# Side-chain substitutions in a nanobody directed at a DUF465 domain-containing protein

The starting design was a 117-residue nanobody (VHH), modeled against a largely helical, arginine-rich surface of a DUF465 domain-containing protein from Aurantimonadaceae. All structures and outcomes described here were computed rather than measured, and real binding may differ.

Target sequence: MPICLLSMTMKEEEMIVERKALKLRERMNKLTDRKAQIERRIVEEMRRPLPDSVRLATLKRLRLRMKDEVAAIGRQLRPRLPRPSQPSFS

Starting nanobody: QVQLQESGGGLVQAGGSLRLSCKASGITVSTNEMTWYRQAPGKERELVALILTGGVAVTVDSVKGRFTISRDNVQNTVYLEMNNLKPEDTAVYYCNAYDPRRGQDYWGQGTQVTVSS

Predicted structure:
Amino acid sequence: MPICLLSMTMKEEEMIVERKALKLRERMNKLTDRKAQIERRIVEEMRRPLPDSVRLATLKRLRLRMKDEVAAIGRQLRPRLPRPSQPSFS
Amino acid sequence: QVQLQESGGGLVQAGGSLRLSCKASGITVSTNEMTWYRQAPGKERELVALILTGGVAVTVDSVKGRFTISRDNVQNTVYLEMNNLKPEDTAVYYCNAYDPRRGQDYWGQGTQVTVSS
């Protein structure tokens, strides 16, 4: 197999991996921003004189689901690193 | 002065689709948190979907992938697109606007959605 053809194949594989990682990071950033907005809204509702328990329960469940999804994406971004606790996630 | 008017409800077969509308006046949908709630007879009101003032839209797990909340800032209207409807989706659907700067909620009168099996 010619050296030029092998080099082109390796570049194509690197581009595919890079694009996948970029899309996962973008999704993680969007979910982290959404989670932060949900968290601020929970705090605001808890501060109201008569908080709506239905709204709070729903927002807290949504926060938990977003936390779990962010963690799942984080694991996909680090398949070769055995240390699951990275400080930039929350 | 604030009014929220729901429309678009009705009777539909299971698997069918409806689009609910919530026309607002006296407030602006882009600067309020807009929420769809529903209440079936004998049950507590539940939140279905919301759009935060920052534009983030979320739906609860029971309707995820089937319902979509959106807004049209020109028409000052919020929508709930409901697909693959199930009998357990039968309820009165209410639009809510929450203004966090005033701490005030506003409610529509509701629109009935009935899904027959």
């Amino acid at each position: 197999m010619p050296i030029c053809l092998l080099s082109m194949t390796m570049k194509e594989e690197e581009m595919i991996v890079e694009r996948k990682a970029l899309k996962l990071r973008e999704r993680m950033n969007k979910l982290t921003d959404r989670k932060a907005q949900i968290e601020r809204r929970i705090v605001e509702e808890m501060r109201r004189p008569l908080p709506d328990s239905v709204r709070l329960a729903t927002l807290k469940r949504l926060r938990l689901r977003m936390k779990d999804e962010v963690a799942a994406i984080g694991r996909q971004l680090r398949p070769r690193l055995p240390r699951p606790s990275q400080p930039s996630f929350s | 002065q604030v009014q929220l008017q729901e429309s678009g409800g009705g009777l539909v077969q299971a698997g069918g689709s409806l689009r609910l509308s919530c026309k607002a006046s006296g407030i602006t949908v882009s600067t309020n948190e807009m929420t769809w709630y529903r209440q079936a007879p004998g049950k507590e009101r539940e939140l279905v979907a919301l759009i935060l003032t920052g534009g983030v839209a979320v739906t609860v797990d029971s309707v995820k992938g089937r319902f979509t909340i959106s807004r049209d800032n020109v028409q000052n209207t919020v929508y709930l697109e409901m697909n693959n409807l199930k009998p357990e989706d039968t309820a009165v659907y209410y639009c809510n606007a929450y203004d966090p700067r005033r701490g005030q909620d506003y409610w529509g009168q509701g629109t009935q959605v009935t899904v027959s099996s």

Residues are numbered sequentially along each chain, not by an antibody scheme. All three of the binder's complementarity-determining regions (CDRs) reached the target. Glu33 in CDR1 formed a salt bridge with target Arg41. In CDR2, Leu52 and Val56 lay along the helix bearing target Arg34, Gln37 and Arg41, while Val58 met target Leu62 and Met66. In CDR3, Asn96, Tyr98, Gly103 and Asp105 made polar contacts across target Glu44, Arg48 and Arg55. The framework also took part, with Tyr37 and Leu47 at target Arg55 and Asp61 paired with target Arg65.

Each variant was made from the parent sequence, the best design up to that point, and its substitutions were carried forward only if the prediction improved.

## 1. Q104R

Gln104, in the binder's CDR3, had no persistent contact with the target. When Q104R was modeled, the complex was predicted to be stabilized, and the variant became the parent sequence. Arg104 made no lasting contact either, so the contacts did not explain the gain.

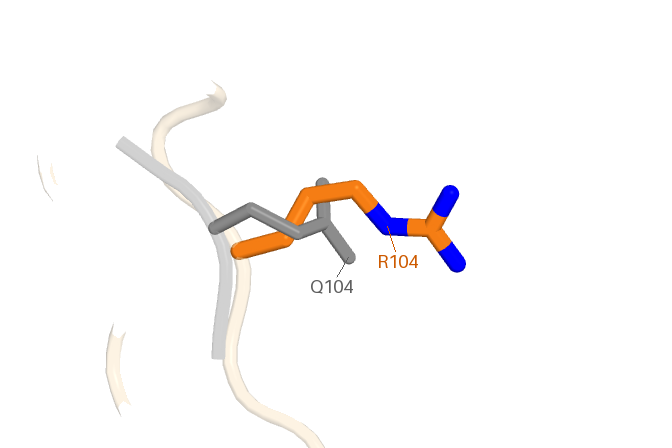
Q104R, with the old side chain in gray and the new in orange; target residues, blue in the close-ups, are too distant to appear here. Dashes in these pictures mark polar contacts in a single prediction; a bond that most other predictions lack is treated as absent in the text.

## 2. E33D, V56I and R104Q

Binder Glu33 formed salt bridges with target Arg41 and Arg55, Val56 rested against target Arg34 and Gln37, and Arg104 had no regular partner. Evaluated with E33D, V56I and R104Q, the binder was predicted to bind more weakly than the parent sequence.

Asp33 kept the salt bridges, and Ile56 traded target Gln37 for Ile38. Several contacts shifted elsewhere, and the hydrogen bonds from binder Tyr37 to target Arg55 and from the binder's Ala57 backbone to target Arg34 were lost. The new arrangement may have fitted less well, although no single substitution could be blamed.

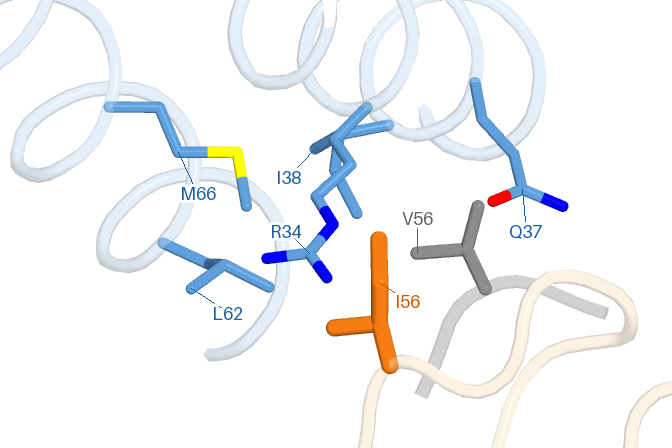
V56I among target Arg34, Gln37, Ile38, Leu62 and Met66.

## 3. G54E, V56I and R104K

In CDR2, Gly54 grazed target Gln37 and Val56 lay against target Arg34 and Gln37, while Arg104 in CDR3 was unengaged. With G54E, V56I and R104K, the binder appeared in the model to bind less tightly.

Glu54 settled against target Gln37 without forming a salt bridge, Ile56 kept the valine's partners, and Lys104 brushed target Arg48. Binder Leu52 lost its contact with target Gln37, and Ala57 again lost its backbone hydrogen bond, suggesting a disturbance of CDR2.

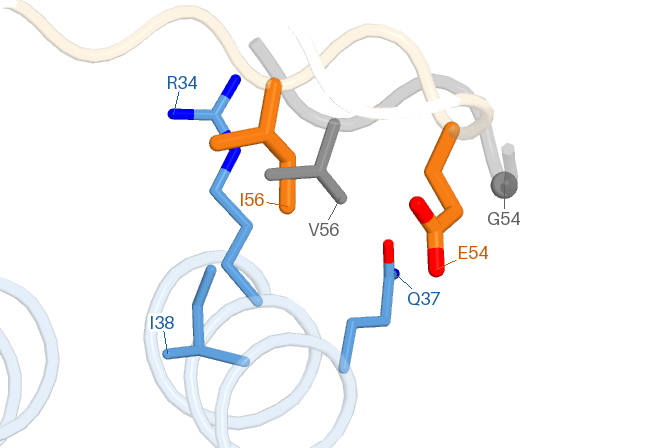
V56I and G54E beside target Arg34, Gln37 and Ile38.

## 4. Y98D

Tyr98 in CDR3 lay against target Arg41, Glu44 and Arg48 and was hydrogen-bonded to that glutamate. Relative to the parent sequence, Y98D was predicted to bind far worse. No reliable binding arrangement emerged, so new contacts could not be assigned. Despite the surrounding arginines, a carboxylate here may have been repelled by target Glu44.

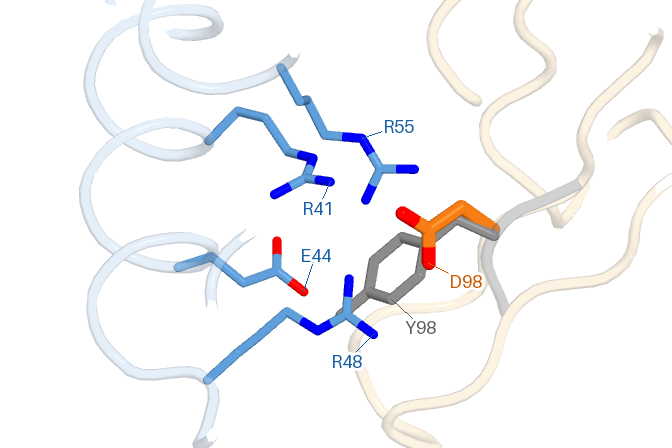
Y98D laid onto the parent's pose, with target Arg41, Glu44, Arg48 and Arg55.

## 5. L52V and G103N

Binder Leu52 packed against target Gln37 and Arg41, and the backbone of Gly103 was hydrogen-bonded to target Arg48. Once the binder took on L52V and G103N, its engagement was expected to be severely impaired, and it could not be placed with confidence. Valine may have been too short to reach the helix, or asparagine may have disfavored a backbone shape open to glycine.

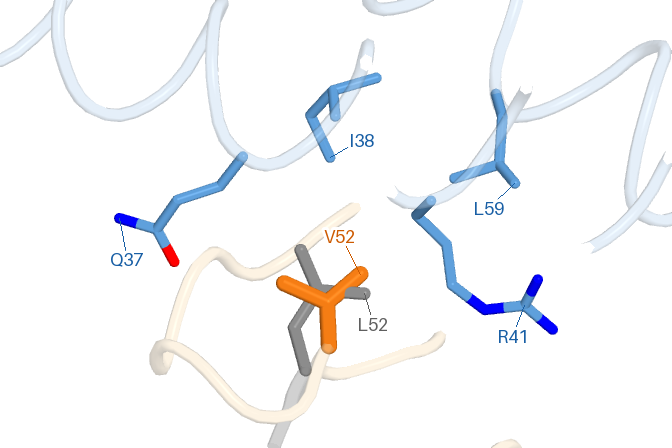
L52V near target Gln37, Ile38, Arg41 and Leu59.

## 6. T53L, Y98P and D105N

Thr53 in CDR2 had no stable partner. In CDR3, Tyr98 contacted target Arg41, Glu44 and Arg48, and Asp105 formed salt bridges with target Arg48 and Arg55. When T53L, Y98P and D105N were modeled, the computed complex was greatly destabilized and its geometry became uncertain. Asparagine resembles aspartate in shape but lacks its charge, so loss of the salt bridges was a plausible, though not isolated, cause.

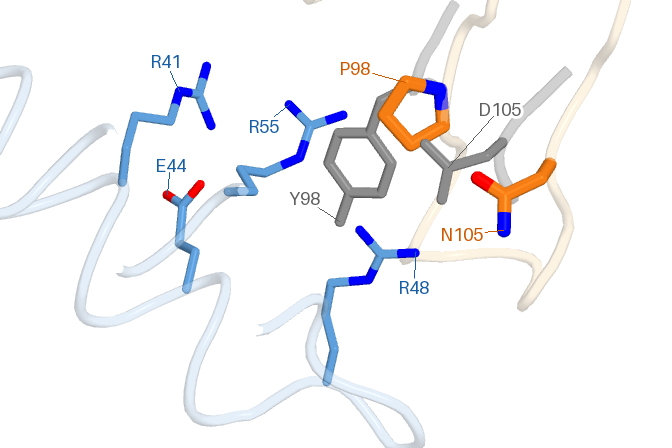
Y98P and D105N with target Arg41, Glu44, Arg48 and Arg55.

## 7. L52Y, V58A and G103F

Binder Leu52 touched target Gln37 and Arg41, Val58 touched target Leu62, and Gly103 held target Arg48 through its backbone. On evaluation, the variant carrying L52Y, V58A and G103F was predicted to bind much more weakly than the parent sequence. Its placement was too uncertain to interpret. The aromatic rings may have crowded the interface, while alanine offered less nonpolar surface to target Leu62.

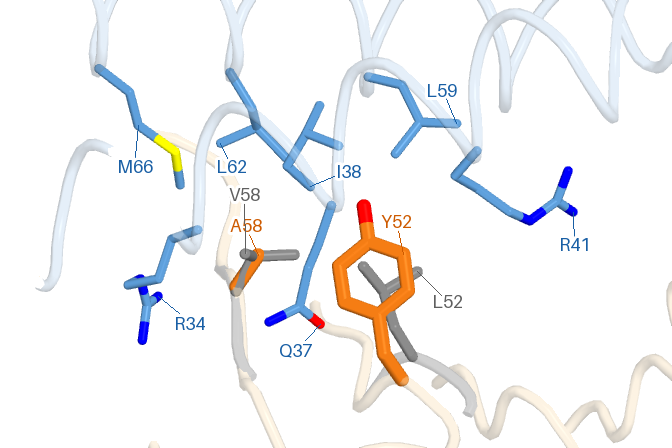
L52Y and V58A superimposed on the parent's pose, with target residues including Gln37, Arg41, Leu62 and Met66.

## 8. V56Q and T59P

Within CDR2, Val56 sat against target Arg34 and Gln37, and Thr59 made a backbone hydrogen bond to target Arg65. With V56Q and T59P, the modeled binder appeared to hold the target less tightly.

Gln56 retained only target Gln37. Pro59 lacked the hydrogen bond and merely skimmed target Leu62, and binder Leu47 parted from target Arg55. Either the more polar side chain or proline's restricted backbone could have been responsible.

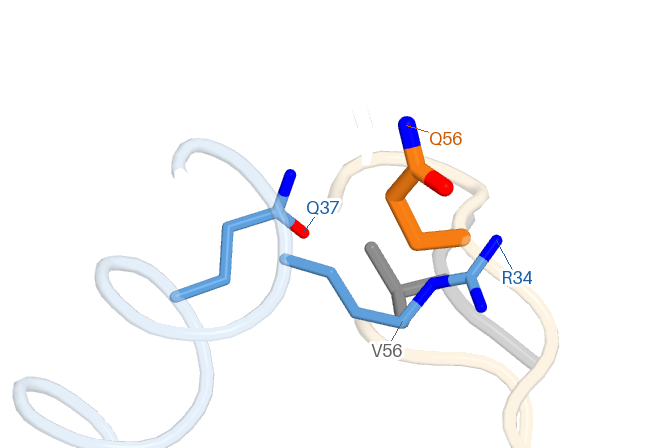
V56Q beside target Arg34 and Gln37.

## 9. V56I

This substitution added a single carbon to binder Val56, which contacted target Arg34 and Gln37. Relative to the parent sequence, V56I was predicted to bind worse.

Ile56 kept the same partners, but the backbone hydrogen bond from binder Ala57 to target Arg34 disappeared, as in variants 2 and 3. The site seemed to accommodate the larger side chain poorly, which may have contributed to those earlier results.

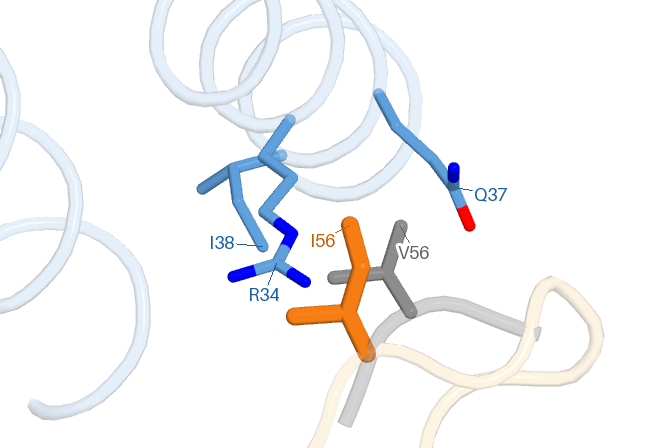
V56I with target Arg34, Gln37 and Ile38.

## 10. V58L, Y98P and D105N

Binder Val58 met target Leu62, Tyr98 lay among target Arg41, Glu44 and Arg48, and Asp105 paired with target Arg48 and Arg55. When the binder acquired V58L, Y98P and D105N, its predicted engagement was greatly impaired, leaving no dependable pose. The shared outcome with variant 6 cast suspicion on Y98P, D105N or their combination, without separating them.

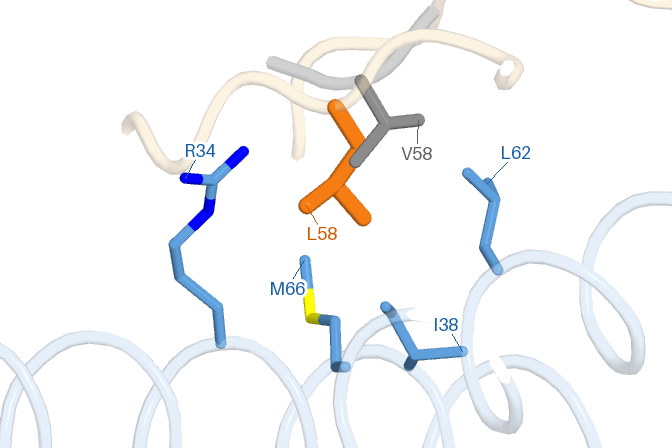
V58L among target Arg34, Ile38, Leu62 and Met66.

## 11. Y98W

The ring of binder Tyr98 rested on target Arg41, Glu44 and Arg48, with a hydrogen bond to the glutamate. When Y98W was modeled, the complex was predicted to be strongly destabilized.

Trp98 still lay against the arginines but no longer engaged target Glu44, and binder Gly103 lost its backbone hydrogen bond to target Arg48. The bulkier indole may have displaced the neighboring part of CDR3.

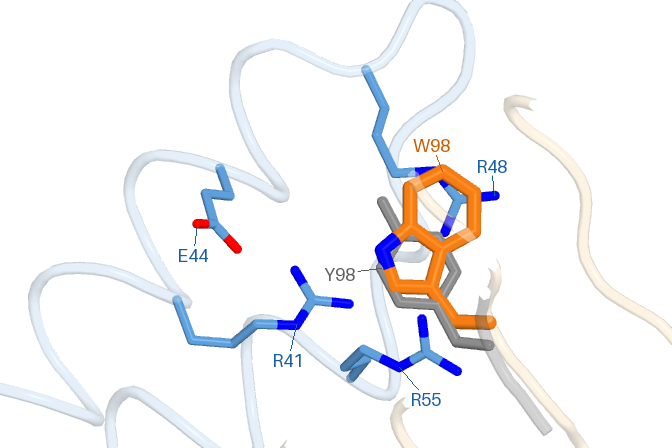
Y98W against target Arg41, Glu44, Arg48 and Arg55.

## 12. E33D, Y98P and R104K

Binder Glu33 bridged target Arg41 and Arg55, Tyr98 contacted target Arg41, Glu44 and Arg48, and Arg104 made no sustained contact. Evaluated with E33D, Y98P and R104K, the binder was predicted to bind more strongly, and it became the parent sequence.

Asp33 kept the salt bridge to target Arg41, although it lay near the like-charged target Glu44. Pro98 had no lasting contact, and Lys104 grazed target Arg48. Target Arg55 gained a hydrogen bond from binder Thr35 while losing its links to binder Tyr37 and Asp105. Binder Val58 reached target Met66, and framework Lys64 formed a salt bridge with target Glu69.

These scattered changes suggested that the binder had reseated itself, with the gain belonging to the combination. Tyr98 was evidently dispensable in this setting, which made D105N the stronger suspect in variants 6 and 10.

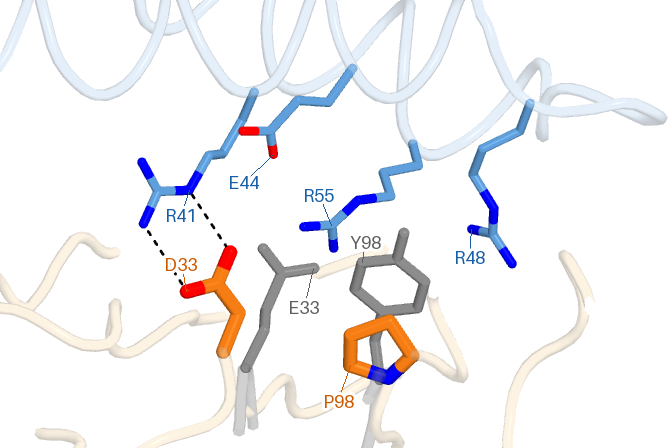
E33D and Y98P with target Arg41, Glu44, Arg48 and Arg55.

## 13. A57V and G103D

Binder Ala57 and Gly103 made backbone hydrogen bonds to target Arg34 and Arg48, respectively. With A57V and G103D, the binder appeared in the prediction to bind far less tightly, and no trustworthy pose was found. Backbone bonds require close approach, which larger side chains may have prevented, even with an acid introduced near an arginine.

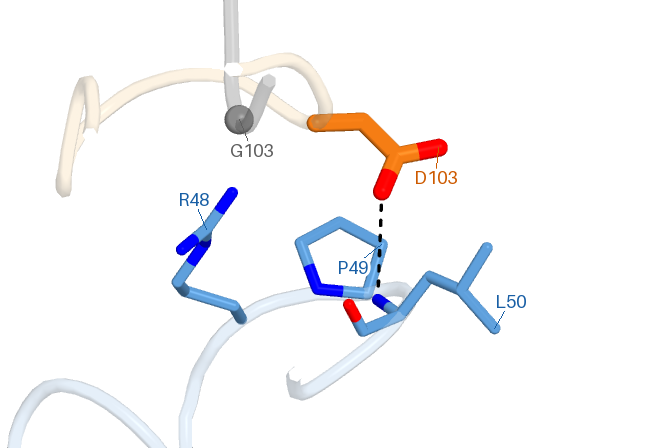
G103D near target Arg48, Pro49 and Leu50.

## 14. G54E, V56I and D105S

Binder Gly54 now lacked a regular partner, Val56 met target Arg34 and Gln37, and Asp105 paired with target Arg48 while lying near target Asp52. Relative to the parent sequence, the combination of G54E, V56I and D105S was expected to bind far worse. The model gave no reliable contacts. Loss of the salt bridge may have compounded the cost already seen for isoleucine.

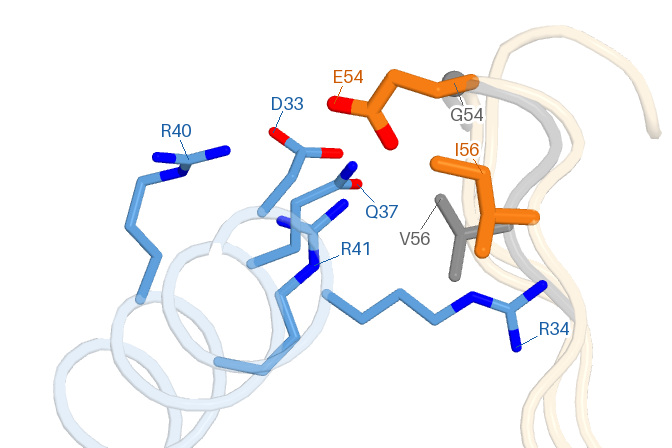
V56I and G54E laid onto the parent's pose, with target Asp33, Arg34, Gln37, Arg40 and Arg41.

## 15. L52S, K104R and D105E

Binder Leu52 lay against target Gln37 and Arg41, while Lys104 brushed target Arg48 and Asp105 formed a salt bridge with it. Once the binder took on L52S, K104R and D105E, its engagement was predicted to be severely impaired, and its position was unresolved. Serine probably could not replace leucine's nonpolar packing, and the longer acid may have been misaligned with its arginine.

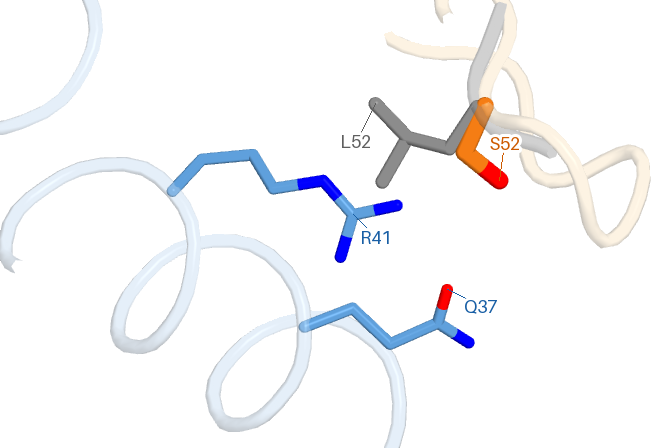
L52S superimposed on the parent's pose, beside target Gln37 and Arg41.

## 16. V56I

In the current parent sequence, binder Val56 still contacted target Arg34 and Gln37. When V56I was modeled in this background, the predicted complex was destabilized. Ile56 kept the same partners, and this time the backbone bond of binder Ala57 survived. The preference for valine thus recurred, but the contacts did not account for it.

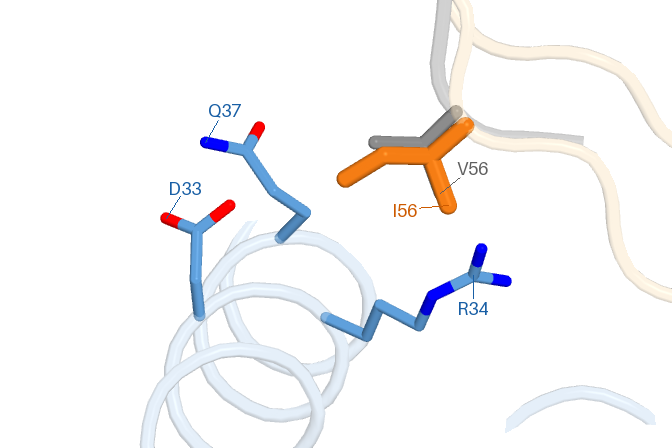
V56I beside target Asp33, Arg34 and Gln37.

## 17. T53E, V56F and D105E

Binder Thr53 lightly touched target Arg41, Val56 lay on target Arg34 and Gln37, and Asp105 paired with target Arg48. On evaluation, the variant with T53E, V56F and D105E was predicted to bind more weakly than the parent sequence.

Glu53 only skimmed target Gln37 and Arg41. Phe56 reached target Arg34, Ile38 and Met66, while binder Val58 lost that methionine. Glu105 gave up the salt bridge yet stayed near target Asp52, so it probably retained a repulsion without the compensating attraction.

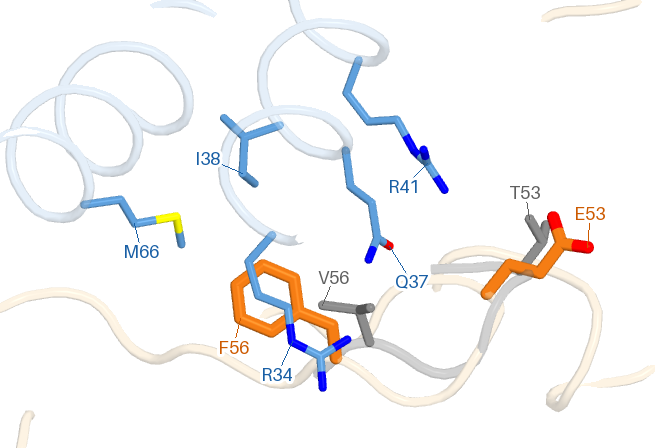
V56F and T53E among target Arg34, Gln37, Ile38, Arg41 and Met66.

## 18. G54E and R102T

Neither Gly54 in CDR2 nor Arg102 in CDR3 contacted the target consistently. With G54E and R102T, the binder appeared in the model to bind more tightly, and both substitutions entered the parent sequence.

Glu54 lay against target Gln37 and formed salt bridges with target Arg40 and Arg41, while Thr102 just reached target Pro49. Adding an acid and removing an arginine probably both suited this basic surface, though their contributions were not separated. The earlier variants containing G54E had also carried V56I, which may have masked a benefit.

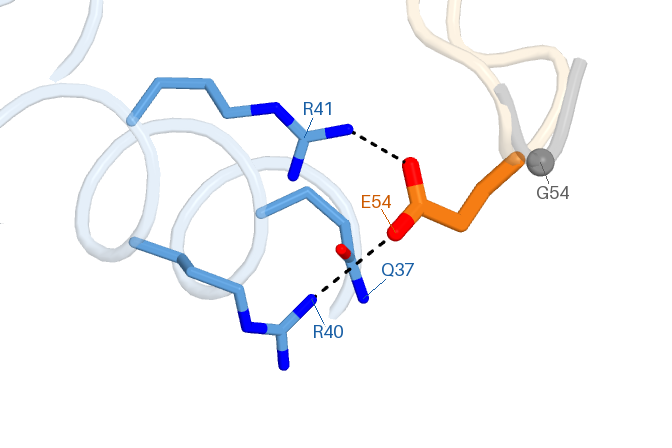
G54E with target Gln37, Arg40 and Arg41.

## 19. V56I and D105S

Binder Val56 rested on target Arg34 and Gln37, and Asp105 formed its salt bridge with target Arg48 near target Asp52. Relative to the parent sequence, V56I with D105S was predicted to bind far worse.

Ile56 kept the valine's partners, but Ser105 made no stable contact. Binder Gly103 lost its hydrogen bond to target Arg48, and Lys64 no longer packed against target Arg65. Because V56I alone had cost less in earlier parents, the release of target Arg48 probably deepened the loss.

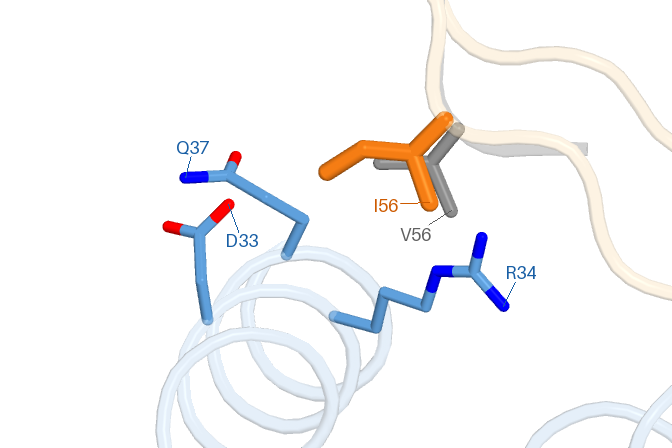
V56I near target Asp33, Arg34 and Gln37.

## The resulting design and the preferences of the target

Variant 18 was the best design overall, differing from the start by E33D, G54E, Y98P, R102T and Q104K. It was predicted to bind far better than the starting nanobody, with moderate confidence in the modeled interface.

Final sequence: QVQLQESGGGLVQAGGSLRLSCKASGITVSTNDMTWYRQAPGKERELVALILTEGVAVTVDSVKGRFTISRDNVQNTVYLEMNNLKPEDTAVYYCNAPDPRTGKDYWGQGTQVTVSS

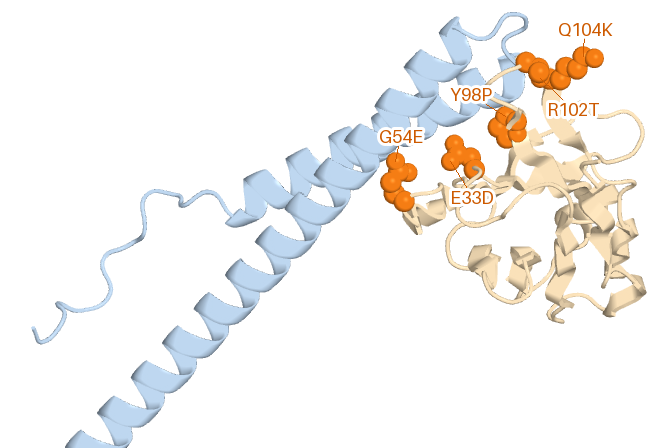
The whole final complex, with the target in pale blue, the binder in pale orange and the side chains that differ from the start as orange spheres.

The predictions favored a binder that met the target's arginines with well-placed acids: Asp33 at target Arg41, Glu54 at target Arg40 and Arg41, and Asp105 at target Arg48. Every variant replacing Asp105 fared worse, even with glutamate, although each carried other substitutions. Binder Asp61 at target Arg65, and Tyr37, Leu47 and Asn96 at target Arg55, also supported the interface but were never varied.

Among these polar contacts, the models favored moderately sized aliphatic side chains in CDR2, with Leu52 and Val56 along the helix bearing target Gln37, and Val58 against target Leu62 and Met66. The evidence was firmest for Val56, where even isoleucine was disfavored on its own. Retaining binder Leu52 and Val58, along with Thr59 and Gly103 for their backbone hydrogen bonds, was supported only by combined substitutions.

At binder position 98, the predictions accepted tyrosine, or proline alongside E33D and R104K, and argued against aspartate or tryptophan. Negative charge was therefore not favored everywhere on this basic surface. The preferred designs placed it within salt-bridge reach of an arginine, avoided extra bulk at the existing packing sites, and preserved the hold of CDR3 on target Arg48.